Mutating a nanobody against a ferric uptake regulation protein

The target is the ferric uptake regulation protein from Alcanivoracaceae.

Target sequence: MADNREAQLDIAQRRCEARGLRLTPQRRQVMALLLGHEAPVSAYDLLDELQREHQPGAKPPTIYRALDFLVSAGLAHRLASTNRYLACDHLACDHGHEAGTLFLVCDECGVVREAPMDSPLRRQLNRSLDREGFHADAQPLEMHGRCDRCG

Starting nanobody sequence: QVQLVESGGGLVQAGGSLRLSCAASGLTGGIELMGWFRQAPGKEREFVAAINWDGRTYYADSVKGRFTISRDNSKNTQYLQMNSLKPEDTAVYYCAAFVFPRSGSGGLTEYWGQGTQVTVSS

Predicted starting complex, target first:
């Protein structure tokens, strides 16, 4: 458990360094907190954790700035529908996450999975949107439902 | 153009009250967090109070119980009610807004006001 989290943090550190980004100790601490959650977590709940476990003096801008960095660096995702955050499932992947990613959100247990949308499906979706005169942004789609465990 | 304009600062005797207002214009995205910071001469800017999009509030320890932050979403305006003011509260107070753009291509953007002076005389 702790060894896997530390390995994931080391991967995140190397990815930042390779891209000229700085994963500061505070950003690393926030990443570590995210990695401890299976379900997406709010910025305020992460701030409370950060204050309890590492930095009693941490303030709201601190957590939002750290989360913004982690998302922009591809280490975390923000679920726009709920303003909650989760660590990226594929930290070891050589590719950054591309447009066409699906977030599969279980509304019962809160588990979120990243799934690829293959090219034929993406093209069909884009054709439907073109018929409506709409051009979607390249952001991941959020699909809400129930996972197999919840039924 | 996004602009944050503070008002309500001034001179007040210790123990008095002031209410700061921050009016935001030109916002096109979702406001994640709104807040107040202050900076006394020769000191670093420090956090005072904040309110997130769902209404949860946060305060610096030095102002808890004396300051209250609130927001009127219909007017994109936030307020800081400052009671029981102390000379230590003397500073330039800055309004801030943390916003995600609706375009989806940008990250969190920080907007800052120009500041309003609060002076508390002993």
């Amino acid at each position: 458990m702790a060894d896997n989290r530390e390995a994931q943090l080391d991967i995140a550190q190397r990815r930042c360094e390779a891209r000229g980004l700085r994963l500061t100790p505070q950003r690393r601490q926030v990443m570590a907190l995210l990695l401890g959650h299976e379900a997406p977590v709010s910025a305020y709940d992460l701030l409370d954790e950060l204050q309890r476990e590492h930095q009693p003096g941490a303030k709201p801008p601190t957590i939002y700035r750290a989360l913004d960095f982690l998302v922009s660096a591809g280490l975390a995702h923000r679920l726009a529908s709920t303003n909650r955050y989760l660590a990226c499932d594929h930290l070891a992947c050589d590719h950054g996450h591309e447009a066409g990613t699906l977030f599969l959100v279980c509304d019962e247990c809160g588990v979120v999975r990243e799934a690829p949308m293959d090219s034929p499906l993406r093209r069909q979706l884009n054709r439907s949107l073109d018929r409506e005169g709409f051009h979607a942004d390249a952001q991941p789609l959020e699909m809400h439902g129930r996972c197999d465990r919840c039924g | 153009q996004v602009q944050l304009v503070e008002s309500g600062g001034g001179l007040v005797q210790a123990g008095g009250s002031l209410r700061l207002s921050c009016a935001a214009s030109g916002l096109t995205g979702g406001i994640e967090l709104m807040g107040w910071f202050r900076q006394a001469p020769g000191k670093e800017r420090e956090f005072v109070a904040a309110i997130n999009w769902d209404g949860r509030t946060y305060y610096a320890d030095s102002v808890k119980g004396r300051f209250t932050i609130s927001r009127d979403n219909s007017k994109n305006t936030q307020y800081l009610q400052m009671n029981s003011l102390k000379p230590e509260d003397t500073a330039v107070y800055y309004c801030a807004a943390f916003v995600f753009p609706r375009s989806g291509s940008g990250g969190l953007t920080e907007y800052w006001g120009q500041g309003t002076q609060v002076t508390v005389s002993s």

Every structure and every effect on binding described here comes from computation rather than experiment.

The first candidate carries E32D in the binder's CDR1 and is predicted to be neutral. The original glutamate packs against target Y64 and N83. Aspartate keeps the charge but is one methylene shorter, and it trades that packing for a hydrogen bond to N83, while the binder's CDR3 gains contacts with target R78 and Y85. These changes may offset each other. The starting design remains the baseline, the best design so far, on which each new candidate is built.

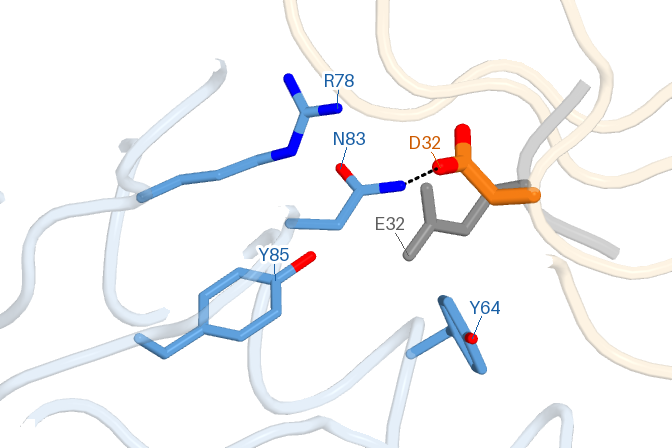
E32D near target Y64, R78, N83 and Y85, with the old side chain in gray, the new one in orange and target residues in blue. Throughout, dashed lines are the polar contacts of just the one model drawn; the text goes by what most predictions agree on, which may be fewer bonds.

With G107S in CDR3, computed binding stays about level. Glycine only grazes target D68, and serine does the same, so the added hydroxyl appears to find no useful partner. The baseline is unchanged.

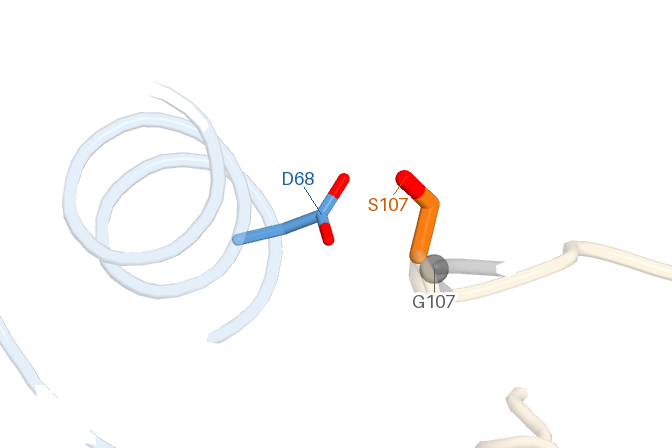
G107S beside target D68.

Pairing N52V and Y58H in CDR2 also has a neutral predicted effect. Valine preserves the packing of binder position 52 against target Y44, though the backbone hydrogen bond is lost. Binder Y58 lies against target Y44, L47 and P60 and hydrogen bonds to D48, whereas the smaller histidine reaches only P60. The contacts do not explain why these losses cost so little. Neither mutation is kept.

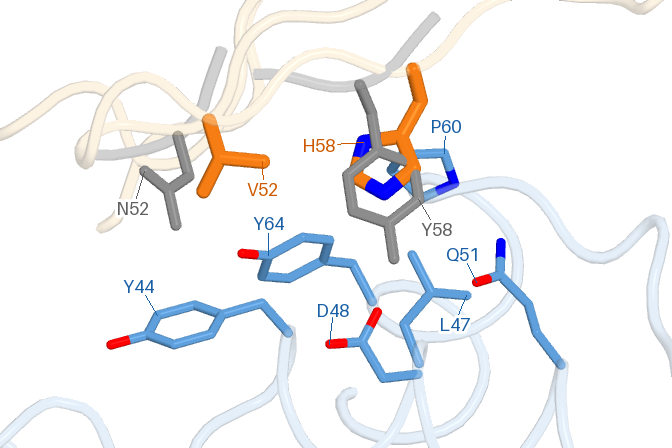
Y58H and N52V with target Y44, L47, D48, Q51, P60 and Y64.

The next candidate combines M34W in CDR1 with R102S and G107R in CDR3, and predicted affinity rises. Binder position 34 has no stable contact with the target before or after, and R102S removes only a glancing contact with target D137. At binder position 107, arginine forms a salt bridge with target D68 and rests against S72, where glycine made hardly any contact. A long cationic side chain suits an acidic patch on a helix, which makes this a plausible source of the gain, but the three mutations arrive together and none can be credited alone. All three enter the baseline.

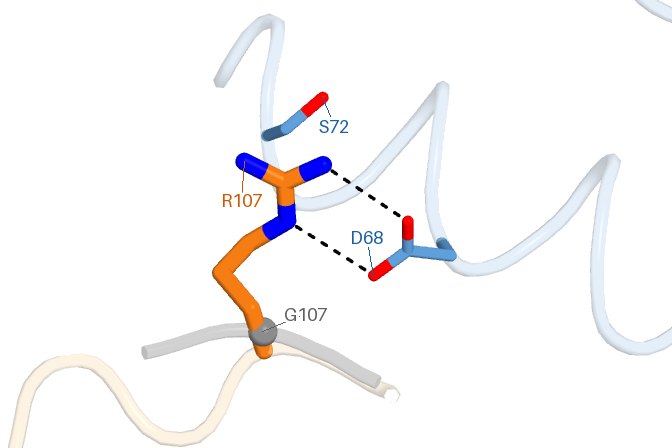
G107R with target D68 and S72.

R56K in CDR2 together with L108R in CDR3 is predicted to be strongly deleterious. In the baseline, binder R56 leans on target Y44 and forms a salt bridge with D45. Binder L108 packs against target Y64 and D68, and its backbone hydrogen bonds to D68. The mutant cannot be placed reliably on the target, so it has no new contacts to interpret. A charged group may fit poorly where leucine meets an aromatic ring, although the lysine could also contribute. Both mutations are discarded.

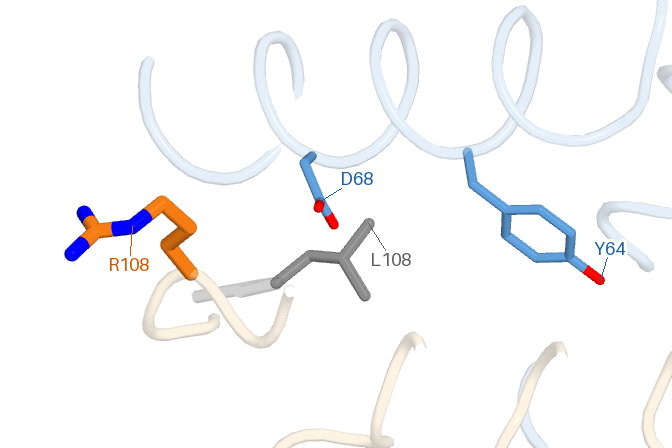
L108R with target Y64 and D68.

A candidate that adds W53R in CDR2 and makes the reversions W34M and R107G ranks about the same as the baseline. Binder position 34 still makes no lasting contact. Arginine at binder position 53 touches target N83 as tryptophan did, but brings a positive charge close to target R78. Glycine at binder position 107 gives up the salt bridge to target D68 and the contact with S72. These changes look unfavorable and do not account for the neutral result, which is a reason to be cautious about assigning the earlier gain to binder R107 alone. The baseline keeps W34, W53 and R107.

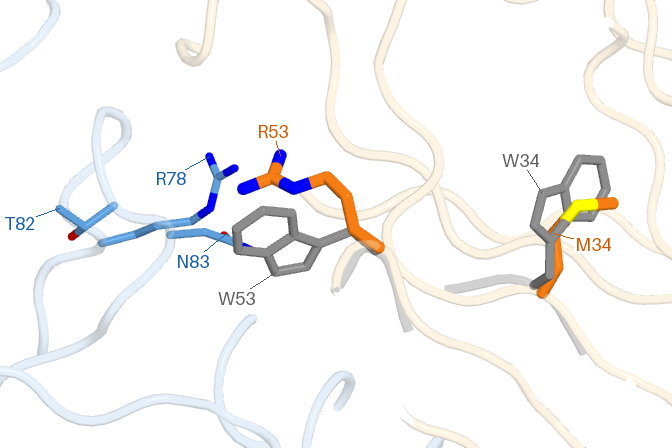
W53R and W34M, shown with target R78, T82 and N83.

Computed binding goes down sharply when A50K and R56Y in CDR2 are combined with F100E in CDR3. Beforehand, binder A50 sits against target P60, binder R56 engages target Y44 and D45, and binder F100 lies against target R78. No dependable model of the mutant complex emerges. Lysine might crowd a space that suits alanine, and glutamate removes an aromatic surface, but this candidate cannot separate the causes. None of its mutations is retained.

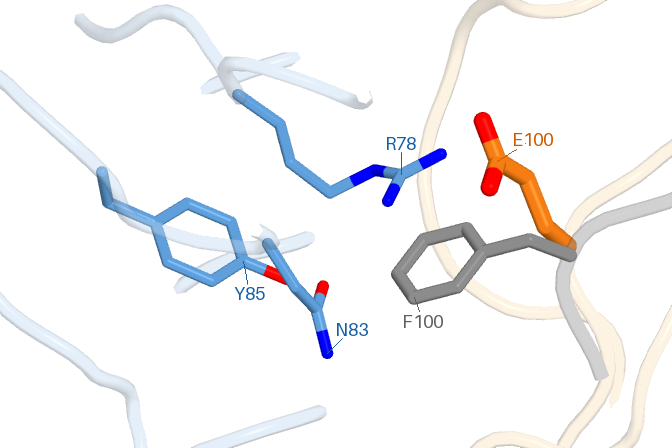
F100E near target R78, N83 and Y85, with the variant laid onto the earlier design's pose.

F100E on its own ranks far worse than the baseline. The binder again has no reliable placement, so this mutation is enough to cause a large predicted loss without A50K or R56Y. Glutamate beside target R78 might seem to offer a salt bridge, but arginine also has a flat guanidinium group and a hydrocarbon stem against which a nonpolar side chain can pack. The likely lesson is that this packing matters more here than an opposite charge. The baseline retains F100.

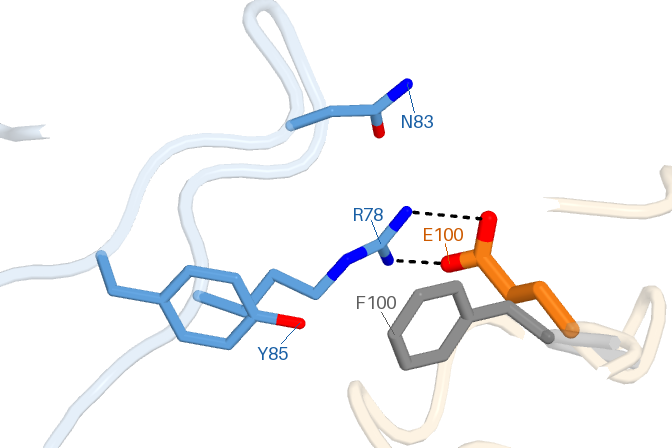
F100E with target R78, N83 and Y85.

For E32D with R107I, the predicted effect is strongly negative. In the current baseline, binder E32 hydrogen bonds to target Y64 and N83 and packs against Y64, while binder R107 engages target D68 and S72. Aspartate has less reach than glutamate, and isoleucine cannot form a salt bridge. Either could matter, but the mutant complex is too uncertain to show which. The pair is dropped.

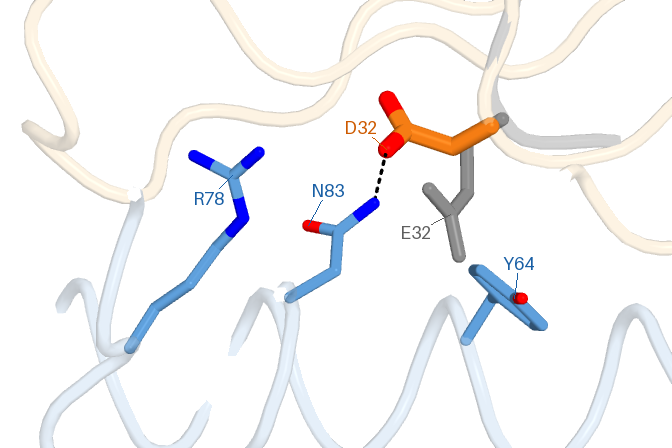
E32D with target Y64, R78 and N83.

L108D leaves predicted affinity essentially unchanged. Leucine's contacts with target Y64 and D68 disappear, and aspartate makes no consistent contact in their place. The binder shifts, bringing its P101 and T109 onto target D68 while losing the hydrogen bonds of its E32 and the salt bridge of its R56. The new contacts may compensate for the old ones, so a neutral result need not mean an undisturbed interface. The baseline keeps L108.

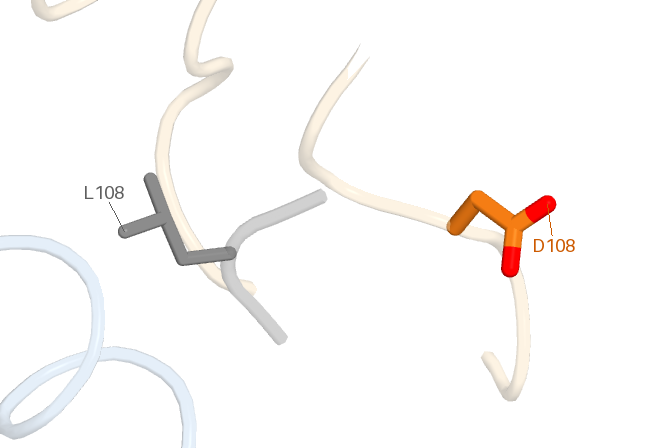
L108D, with the old binder laid onto the new pose.

The single CDR2 mutation Y58W is predicted to be beneficial. Tryptophan packs against the same target residues as tyrosine, Y44, L47 and P60, and gives up the hydrogen bond to target D48. Its larger ring system probably covers this hydrophobic patch well enough to outweigh that loss, although the neutral candidate containing histidine shows that ring size is not the whole story. Elsewhere, the backbone of binder G104 gains a hydrogen bond to target Q139, and binder F47, A50 and R56 lose some packing. Y58W joins the baseline.

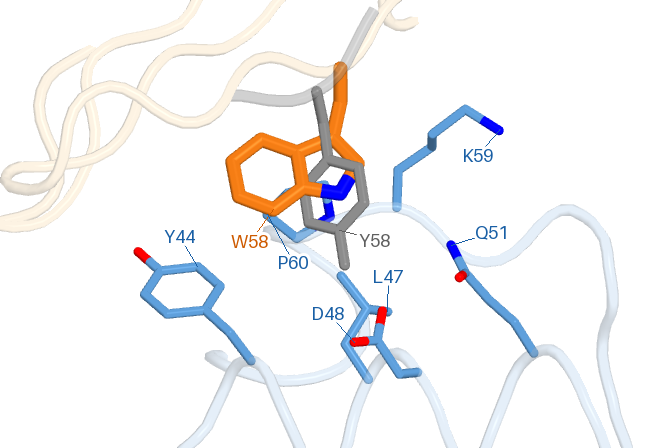
Y58W with target Y44, L47, D48, Q51, K59 and P60.

With R107Y, predicted affinity falls. Arginine both packs against target D68 and pairs with its charge. Tyrosine spreads over target D68, V71 and S72 but forms no salt bridge, which suggests that the broader contact does not repay the lost charge pairing. Since glycine is tolerated here in an earlier combination, the cost may also come from placing a bulky ring against a carboxylate. The baseline keeps R107.

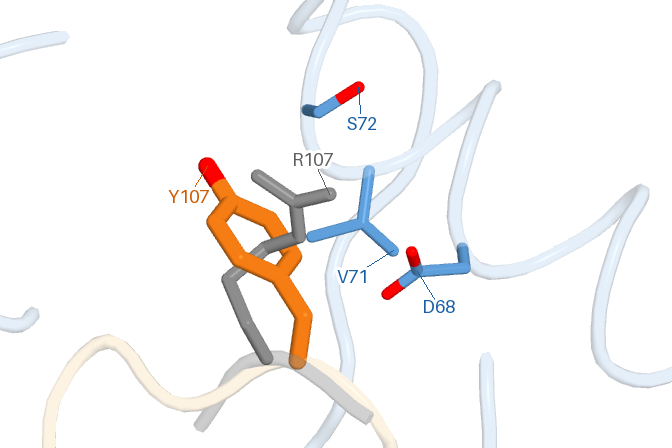
R107Y with target D68, V71 and S72.

The candidate carrying E32Y and R56S ranks far worse. Binder E32 hydrogen bonds to target Y64 and N83, packs against Y64 and makes a backbone hydrogen bond with target Y44. Tyrosine instead hydrogen bonds to target R78 and N83, leaving Y44 and Y64 behind. At binder position 56, arginine's salt bridge, which in this baseline is with target D48, gives way to serine resting against target Y44. The lost glutamate contacts are a plausible cause, but the two mutations are not separated, and neither is adopted.

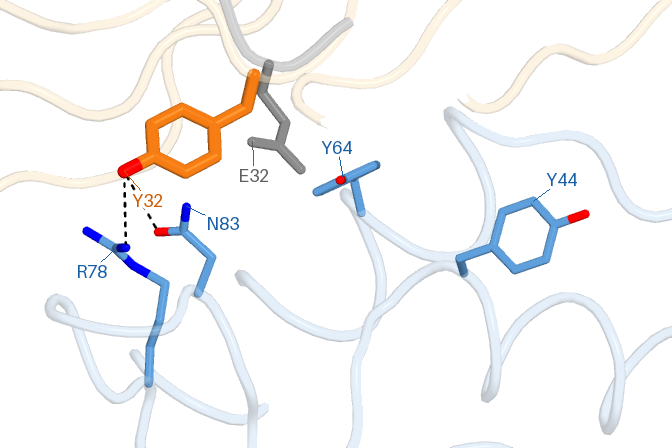
E32Y with target Y44, Y64, R78 and N83.

When E32D alone is made on the current baseline, computed binding goes down steeply. Aspartate merely brushes target Y64 and keeps none of glutamate's hydrogen bonds to target Y44, Y64 and N83. The same mutation is neutral in the starting design, where glutamate does not make these bonds. Side-chain length therefore seems to matter once this polar network is in place, and a result from one background may not transfer to another. Binder E32 stays.

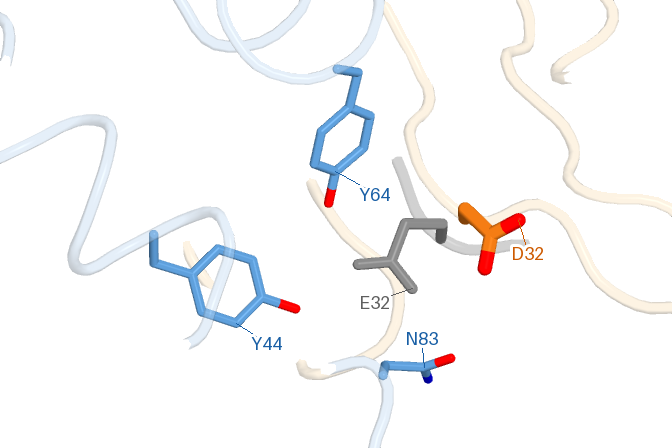
E32D with target Y44, Y64 and N83.

Combining R56Y with F100L has a positive predicted effect. At binder position 56, tyrosine exchanges the salt bridge to target D48 for packing against the aromatic target Y44. At binder position 100, leucine loses phenylalanine's contact with target Y64 but still lies against R78, consistent with a preference for nonpolar side chains there. Nearby contacts also rearrange: binder F47 and A50 regain target P60 and binder N52 hydrogen bonds to target Y64, while some others are lost, including the bond from binder G104 to target Q139. Better packing around target Y44 and P60 may explain the gain, but neither mutation is tested alone. Both are carried forward.

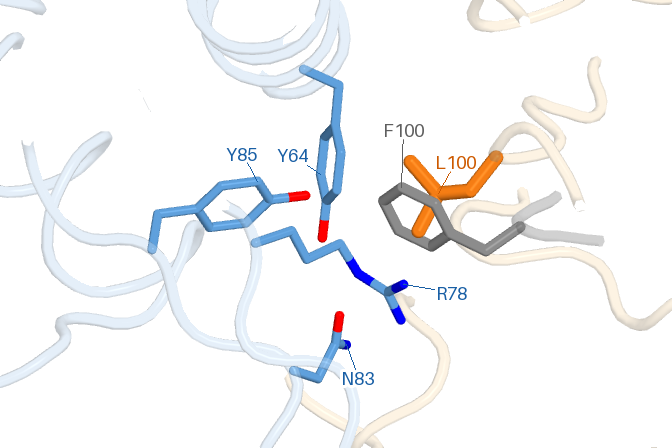
F100L with target Y64, R78, N83 and Y85.

This candidate is the best design overall. It differs from the start by M34W, R56Y, Y58W, F100L, R102S and G107R, ranks far better than the starting nanobody, and has a confidently predicted interface.

Final sequence: QVQLVESGGGLVQAGGSLRLSCAASGLTGGIELWGWFRQAPGKEREFVAAINWDGYTWYADSVKGRFTISRDNSKNTQYLQMNSLKPEDTAVYYCAAFVLPSSGSGRLTEYWGQGTQVTVSS

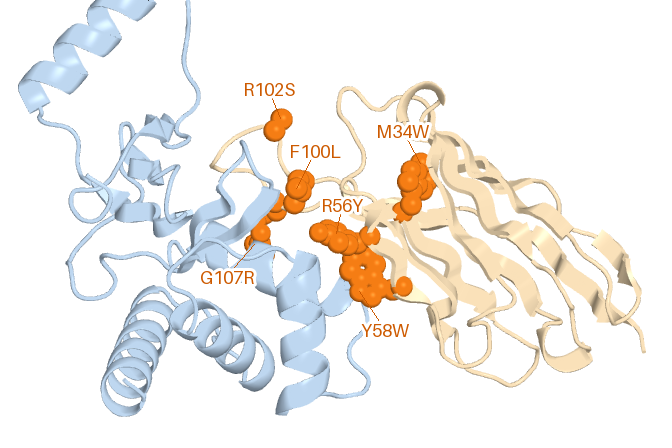
The whole final complex, with the target in pale blue, the binder in pale orange and the side chains that differ from the start as orange spheres.

The predictions favor a binder that covers the target's hydrophobic surface at Y44, L47, P60, P61 and Y64 with aromatic and aliphatic side chains. Tryptophan at binder position 58 has the most direct support, and tyrosine at 56 is favored in combination with leucine at 100. Binder L33, F37, F47, A50 and F98 complete this packing, though none is tested individually. Against target R78, the predictions favor a nonpolar residue at binder position 100, either leucine or phenylalanine.

Around that surface, the models favor polar groups with enough reach. Binder E32 hydrogen bonds to target Y64 and N83, supported by binder N52 and D54. Along the target helix bearing R65 and D68, binder E110 and R107 supply the opposite charges and binder L108 provides packing, although candidates lacking R107 or L108 can rank level with their baseline. The changes to avoid, by these predictions, are shortening binder E32 once its hydrogen bonds are established, placing glutamate at binder position 100, and replacing binder R107 with tyrosine. The pairs R56K with L108R, E32D with R107I, and E32Y with R56S are also strongly disfavored, with the share of each mutation unresolved.